The starting design was a helical minibinder of 64 residues, set against a DUF7344 domain-containing protein from Halobacteria.

Target sequence: MSDSTSRNDESLADSRSASASRLDSLFDVLTDQRRRFAIRCLIEYDTPMTLADLADEVAVREEERPLSEIPAEDVMQVYLSLYHAHIPKLVDVGVADYSQEQDLVYFEESQRIERILDALPADE

Starting binder sequence: SEEELRKIFRENAQIALAILRELFPGSEITDEDLDELVDLAVKAGGDKDEAMAYFREQVEKKRN

Folding the sequences together gives this model.
Amino acid sequence: MSDSTSRNDESLADSRSASASRLDSLFDVLTDQRRRFAIRCLIEYDTPMTLADLADEVAVREEERPLSEIPAEDVMQVYLSLYHAHIPKLVDVGVADYSQEQDLVYFEESQRIERILDALPADE
Amino acid sequence: SEEELRKIFRENAQIALAILRELFPGSEITDEDLDELVDLAVKAGGDKDEAMAYFREQVEKKRN
Repeated sequence: MSDSTSRNDESLADSRSASASRLDSLFDVLTDQRRRFAIRCLIEYDTPMTLADLADEVAVREEERPLSEIPAEDVMQVYLSLYHAHIPKLVDVGVADYSQEQDLVYFEESQRIERILDALPADE
Repeated sequence: SEEELRKIFRENAQIALAILRELFPGSEITDEDLDELVDLAVKAGGDKDEAMAYFREQVEKKRN
């Protein structure tokens, strides 16, 4: 879809509109706990990661117990939500890239996102 | 419960502040602005979309 507006040199009015849209998109991305867990995993581990490995790691963080204690069906639901909703949104914002052919997620070098997450309160 | 909703909205408001400071260095959004937003969101029954619209409006006002 057309997300190339950041490539154009637009007027100040267009820049203000684009910034408001970016704020809205980043807020929507980062206020979802599953997406925050996914981003944290991508920062912590070497990328690329398979989407399956990412789903495993996210499920562990959500359930706060070892993977062996999480029903495979629950991990599959995490995988499907990442595939259909969360990864596409992360790609749209520029946080990640995804190769469907290889089922690989690449973390884009976005220090902005890492700085945002690191600025959140320490007593998580 | 209302206390749980307030905690959730405070966490979301802290995320919004971190985004605002990153996108708009030098913004004047304060901890008091966050508290006001949390209060409004709780009074609105926890309507996430209304709170989001208010945050976006505040950013546009402070963007000058």

All structures and outcomes were computed rather than measured, with each edit judged by how favorable the predicted interface appeared.

The binder lay on the target mainly through helix 1. Its Ile15, Ile19 and Leu23 covered a largely nonpolar surface that included target Leu23, Leu26, Phe27, Leu30, Ile116 and Leu120. Alongside them, binder Glu22 formed salt bridges with target Arg112 and Arg115, while Met52 reached from helix 3 to target Phe27.

## Round 1: positions 23 and 48

Together, p.Leu23His and p.Lys48Leu weakened the modelled interaction. Binder Leu23 had rested against target Arg22, Leu23, Leu26 and Arg112, whereas Lys48 in helix 3 only grazed target Thr31. The variant could not be placed reliably. A polar imidazole may have suited the leucine's site poorly, but the edits were not separated.

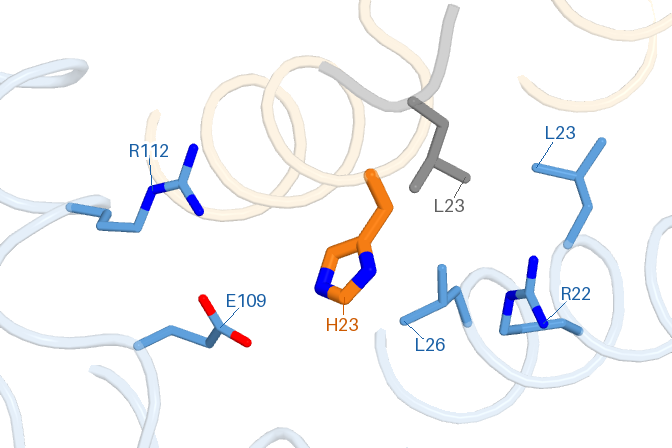
The p.Leu23His edit is shown with the old side chain gray, the new one orange, and target residues, including Arg22, Leu23, Leu26 and Arg112, blue. Each close-up shows one of several predicted models, with close polar atoms joined by dashes; the discussion ignores those that don't recur across predictions.

## Round 2: position 56

The helix 3 edit p.Arg56Ile left the modelled interaction about the same. Arginine had skimmed target Ala20, Leu23 and Asp24. Isoleucine settled against that leucine and binder Glu60 met target Arg16, but the added contact brought no clear benefit and the edit was dropped.

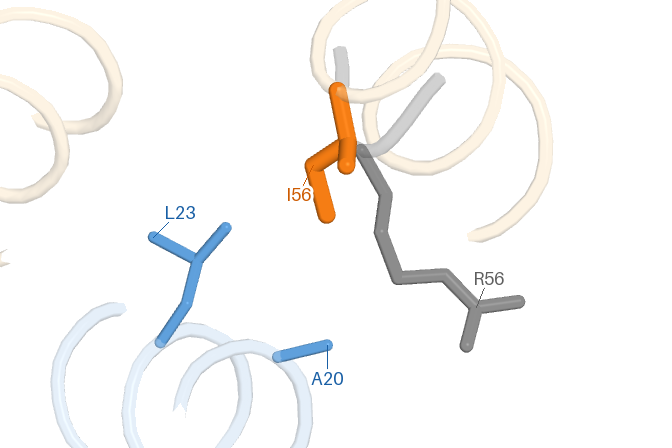
The p.Arg56Ile edit appears beside target Ala20 and Leu23, with the old binder overlaid on the new pose.

## Round 3: positions 14 and 15

With p.Gln14Met and p.Ile15Thr, the modelled interaction became much weaker. Binder Gln14 had touched target Pro121, and Ile15 had nestled among target Leu30, Thr31 and Leu120. No dependable pose emerged. The smaller, more polar threonine plausibly covered this patch less well, although methionine may have contributed.

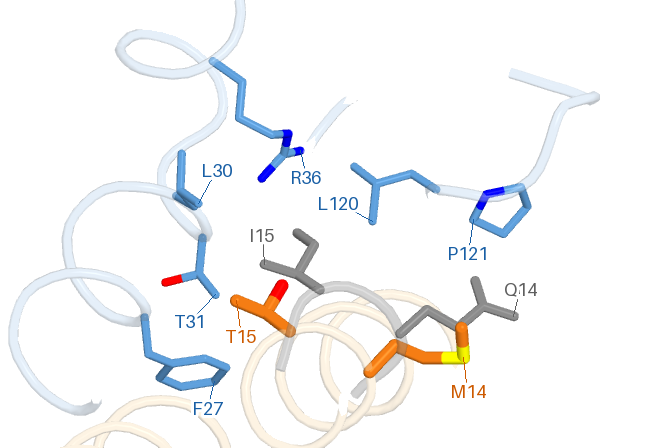
The p.Gln14Met and p.Ile15Thr variant is overlaid on the parent pose near target Leu30, Thr31, Leu120 and Pro121.

## Round 4: position 19

The edit p.Ile19Trp greatly weakened the modelled interaction. Binder Ile19 had occupied the middle of the nonpolar surface, among target Leu23, Leu26, Phe27, Leu30 and Ile116. The variant's placement was uncertain, suggesting that an indole ring was too bulky for this site despite being hydrophobic.

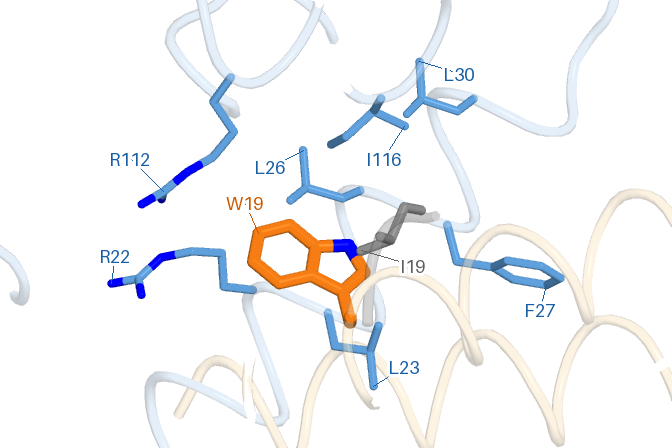
The p.Ile19Trp variant is superimposed on the parent pose among target Leu23, Leu26, Phe27, Leu30 and Ile116.

## Round 5: position 22

A weaker modelled interaction followed p.Glu22Phe. The glutamate had lain against target Ile116 and paired with target Arg112 and Arg115. Phenylalanine cannot form salt bridges, a likely reason for the decline, though the pose was too uncertain to assign new contacts.

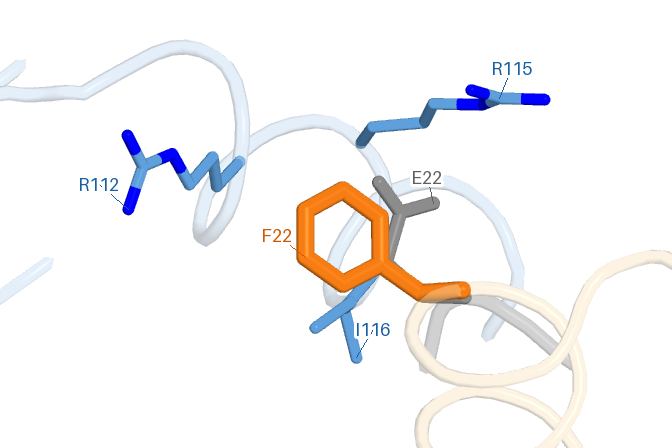
The p.Glu22Phe edit is shown with target Arg112, Arg115 and Ile116.

## Round 6: position 12

The modelled interaction was essentially unchanged by p.Asn12Arg. Both side chains leaned on target Phe27 from helix 1. A new salt bridge between binder Lys48 and target Asp28 gave no evident advantage, and the starting design remained the parent sequence.

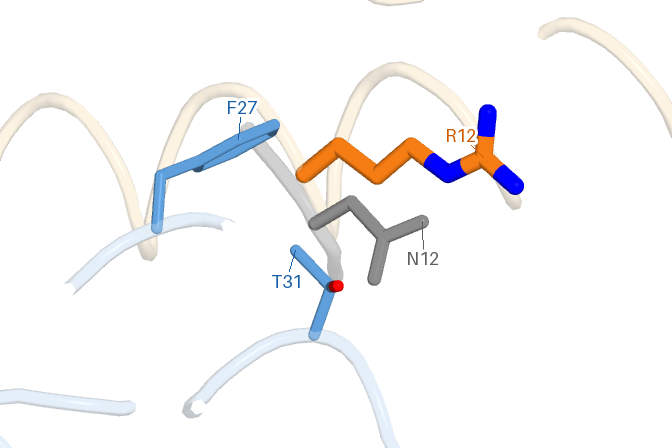
The p.Asn12Arg edit is shown beside target Phe27 and Thr31.

## Round 7: position 36

In helix 2, p.Glu36Gln made the modelled interaction much stronger. Glutamate had made no consistent contact, whereas glutamine lay against target Ala20 and Leu23 and hydrogen-bonded to the Ala20 backbone and to target Asp24. Binder Leu40 also engaged target Leu23, Asp24 and Phe27, while binder Ala18 and Met52 lost their contacts.

Replacing a carboxylate with a neutral hydrogen-bond donor probably relieved repulsion from Asp24 and let helix 2 settle onto the target. This variant became the parent sequence.

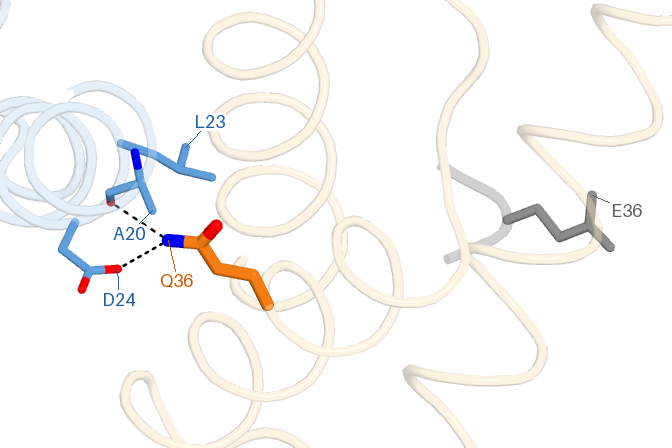
The p.Glu36Gln edit appears with target Ala20, Leu23 and Asp24, with the old binder overlaid on the new pose.

## Round 8: position 23

After p.Leu23Phe, the modelled interaction was much weaker. The ring kept leucine's contacts with target Arg22, Leu23 and Arg112 and added target Leu26. Despite further gains elsewhere, binder Phe24 left target Ser19, and Gln36 lost its packing and hydrogen bond with target Ala20. The larger side chain may have disturbed the seating of helix 2.

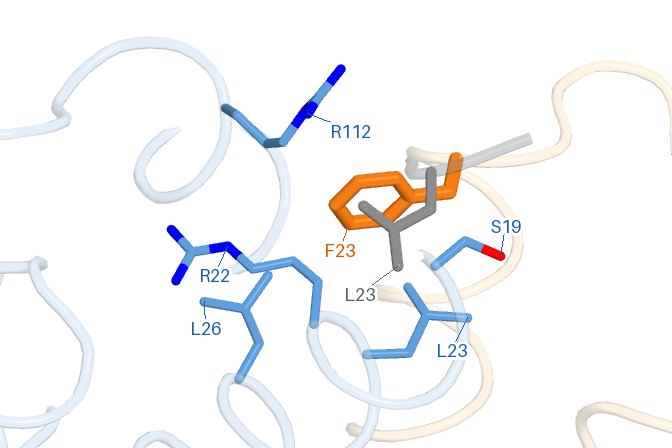
The p.Leu23Phe edit is shown among target Ser19, Arg22, Leu23, Leu26 and Arg112.

## Round 9: positions 20 and 40

Combining p.Leu20Tyr with p.Leu40Ala sharply weakened the modelled interaction. Either residue at binder position 20 only brushed target Leu23. Alanine at position 40 gave up leucine's contacts with target Leu23, Asp24 and Phe27, and binder Gln36 disengaged from target Ala20 and Leu23. This pattern suggested a loss of hydrophobic support for helix 2, although neither edit was tested alone.

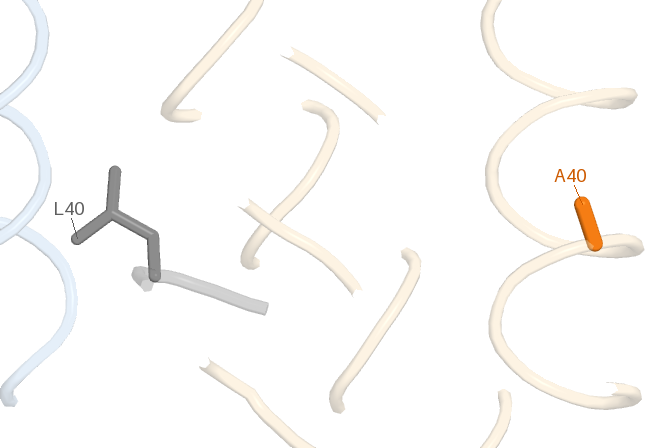
The p.Leu40Ala edit is shown with the old binder overlaid on the new pose and no target residue close enough to draw.

## Round 10: positions 11 and 20

Combining p.Glu11Tyr with p.Leu20Tyr strengthened the modelled interaction. Binder Glu11 had sat near the similarly charged target Asp123. Tyr11 instead packed against target Arg36, Leu120, Pro121 and Asp123 and hydrogen-bonded to the Pro121 backbone, while Tyr20 made only glancing contact with target Arg16 and Leu23.

Relief of repulsion and added packing at position 11 offered a plausible explanation, but the gain belonged to the pair. Both edits entered the parent sequence.

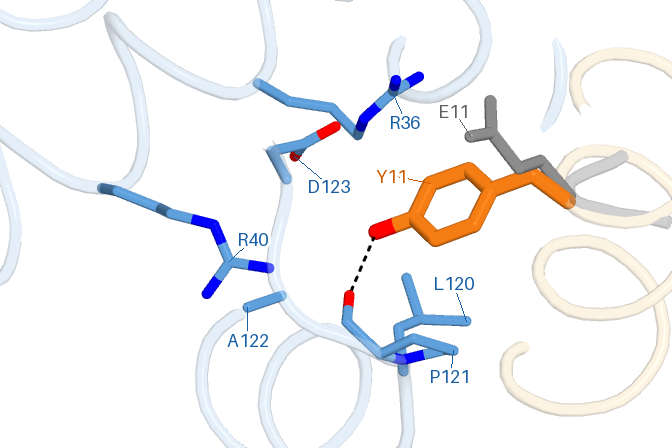
The p.Glu11Tyr edit is shown with target Arg36, Leu120, Pro121 and Asp123.

## Round 11: position 19

The edit p.Ile19Pro left the modelled interaction far weaker. Isoleucine had still filled the central site around target Leu26, Phe27 and Leu30, and the variant had no trustworthy pose. Proline offers less nonpolar reach and lacks the backbone amide hydrogen, so it probably compromised both the packing and helix 1 itself.

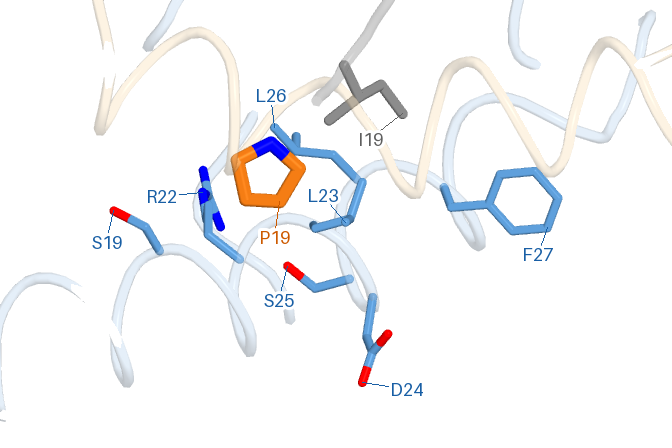
The p.Ile19Pro variant is overlaid on the parent pose near target Leu23, Leu26 and Phe27.

## Round 12: position 46

The modelled interaction grew stronger with the loop edit p.Gly46Met. Neither residue touched the target consistently, and binder Ile15 lost a contact with target Phe27, so the contacts did not explain the gain. The edit was carried into the parent sequence.

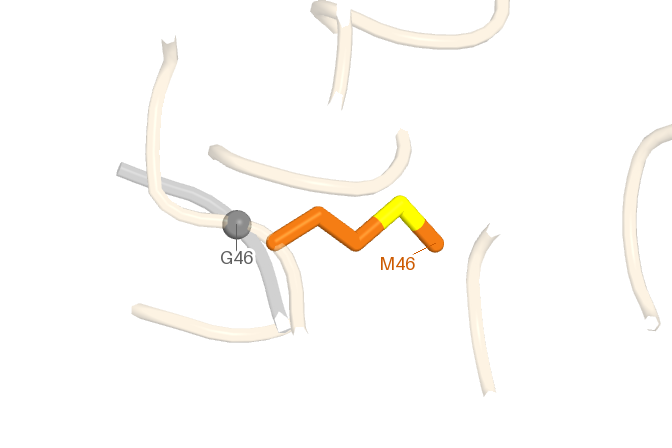
The p.Gly46Met edit is shown with no target residue near enough to draw.

## Round 13: positions 23 and 24

The paired edits p.Leu23Phe and p.Phe24Leu produced a much weaker modelled interaction. Phe23 again added target Leu26, while leucine in the adjoining loop lost Phe24's contacts with target Arg16 and Ser19. Binder Gln36 also lost its hydrogen bonds to target Ala20 and Asp24. The resemblance to round 8 suggested that the ring at position 23 again unsettled helix 2, leaving the role of Leu24 unresolved.

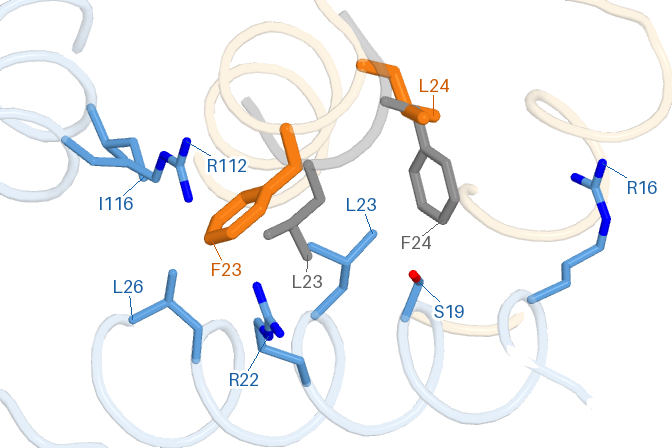
The p.Leu23Phe and p.Phe24Leu edits appear with target Arg16, Ser19, Arg22, Leu23, Leu26 and Arg112.

## Round 14: position 41

Introducing p.Ala41Lys into helix 2 weakened the modelled interaction greatly. Alanine had lightly touched target Phe27, and lysine found no stable partner. Binder Asp33 lost its salt bridge to target Arg16 and Gln36 its hydrogen bond to target Ala20, while binder Lys48 and Met52 gained contacts. The long, charged side chain may have tipped the binder away from helix 2 and toward helix 3.

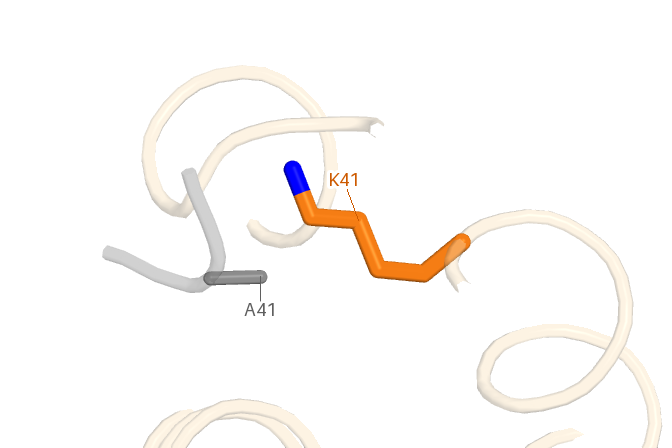
The p.Ala41Lys edit is shown with the old binder overlaid on the new pose and no target residue within drawing range.

## Round 15: positions 15 and 22

A far weaker modelled interaction resulted from p.Ile15Asn with p.Glu22Asp. Binder Ile15 had contacted target Leu30, Thr31, Arg36 and Leu120, and Glu22 had bridged target Arg112 and Arg115. The variant could not be positioned with confidence. Asparagine may have been too polar for its patch, aspartate too short to reach the arginines, or both.

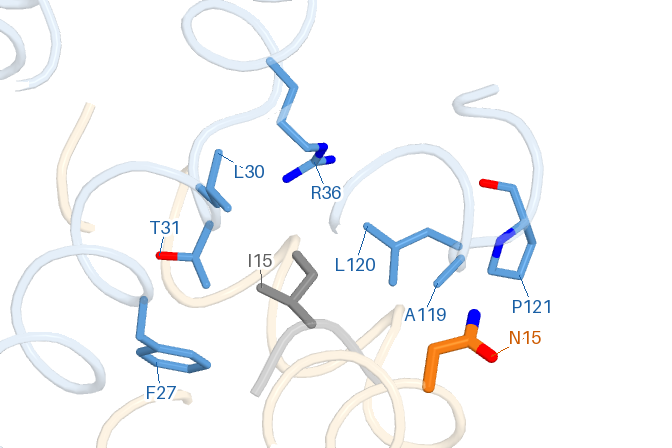
The p.Ile15Asn edit is overlaid on the parent pose near target Leu30, Thr31, Arg36 and Leu120.

## Round 16: positions 11 and 36

With p.Tyr11Thr and p.Gln36Phe, the modelled interaction became weaker. Thr11 barely reached target Arg36 and lacked tyrosine's contacts with target Leu120 and Pro121. Binder Phe36 lay against target Ala20 and Leu23 without glutamine's hydrogen bonds, and Glu22 lost its salt bridge to target Arg112. Either edit could have accounted for the decline.

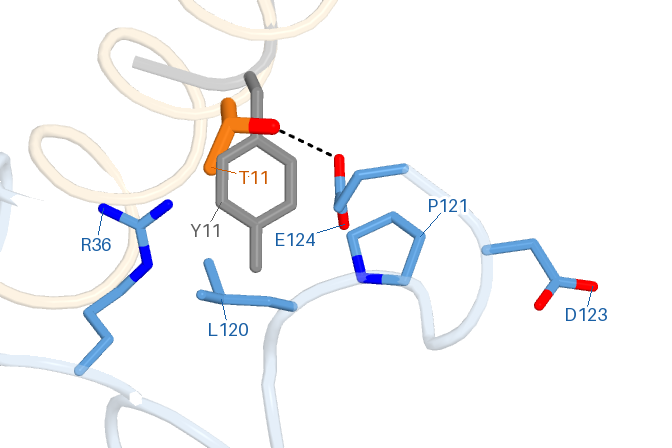
The p.Tyr11Thr edit is shown with target Arg36, Leu120, Pro121 and Asp123.

## Round 17: positions 11 and 23

The edits p.Tyr11Val and p.Leu23Gln made the modelled interaction much weaker. In a shifted pose, Val11 touched target Glu124 instead of tyrosine's partners, and Gln23 kept target Leu23 but lost target Arg22 and Arg112. Binder Asn12 and Gln14 also lost contacts. Reduced packing toward both ends of the helix 1 interface may have let the binder slide, and a new salt bridge from binder Arg56 to target Asp24 did not compensate.

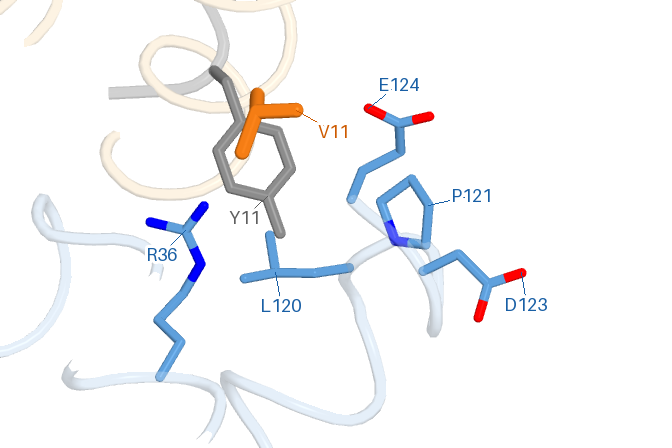
The p.Tyr11Val edit is shown with target Arg36, Leu120, Pro121 and Glu124.

## Round 18: positions 19 and 23

The modelled interaction weakened sharply with p.Ile19Tyr and p.Leu23Gly. The original side chains had jointly covered target Leu23 and its surroundings, and no reliable pose was obtained without them. Tyrosine may have crowded the central site, while glycine removed a packing side chain and possibly loosened helix 1.

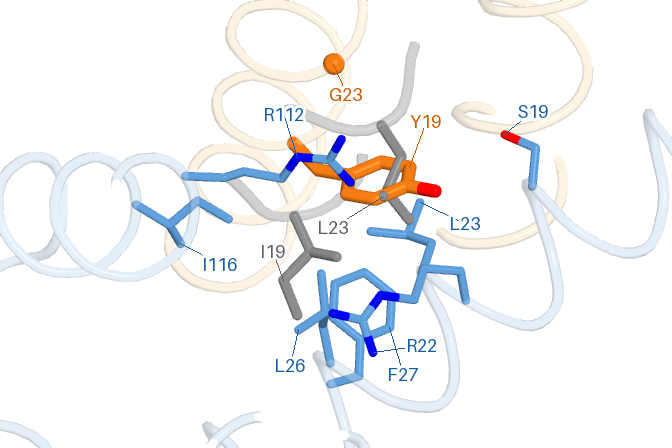
The p.Ile19Tyr and p.Leu23Gly edits appear among target Arg22, Leu23, Leu26, Phe27, Arg112 and Ile116.

## The resulting design and the target's preferences

The best design was the parent sequence established in round 12, carrying p.Glu11Tyr, p.Leu20Tyr, p.Glu36Gln and p.Gly46Met. Its modelled interaction was much stronger than that of the starting design, and its interface was predicted with confidence.

Final binder sequence: SEEELRKIFRYNAQIALAIYRELFPGSEITDEDLDQLVDLAVKAGMDKDEAMAYFREQVEKKRN

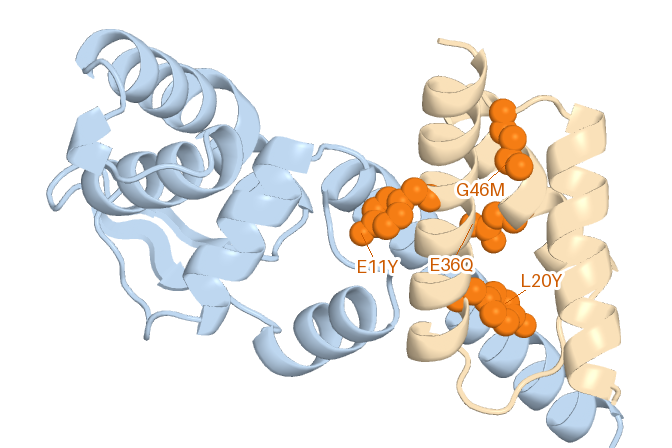
The final complex is shown with the target pale blue, the binder pale orange, and side chains that differ from the start as orange spheres.

The predictions favored an aliphatic ridge of binder Ile15, Ile19 and Leu23 over the target's nonpolar surface. Flanking it, they favored an acidic Glu22 against target Arg112 and Arg115 and, on the evidence of paired edits, an aromatic Tyr11 able to hydrogen-bond to the backbone of target Pro121. On helix 2, the preferred arrangement placed a neutral hydrogen-bond donor, Gln36, by target Ala20 and Asp24, with a hydrophobic Leu40 and a small Ala41 near target Phe27. Binder Met46 was favored for reasons the contacts did not reveal, and the separate value of Tyr20 remained unknown.

The predictions disfavored tryptophan or proline at binder position 19, phenylalanine at 22 or 23, glutamate at 36 and lysine at 41. Variants with polar residues at 15 or 23 also fared poorly, though each carried another edit. Overall, they favored side chains that kept helices 1 and 2 seated together over larger ones that added a local contact at the expense of that fit.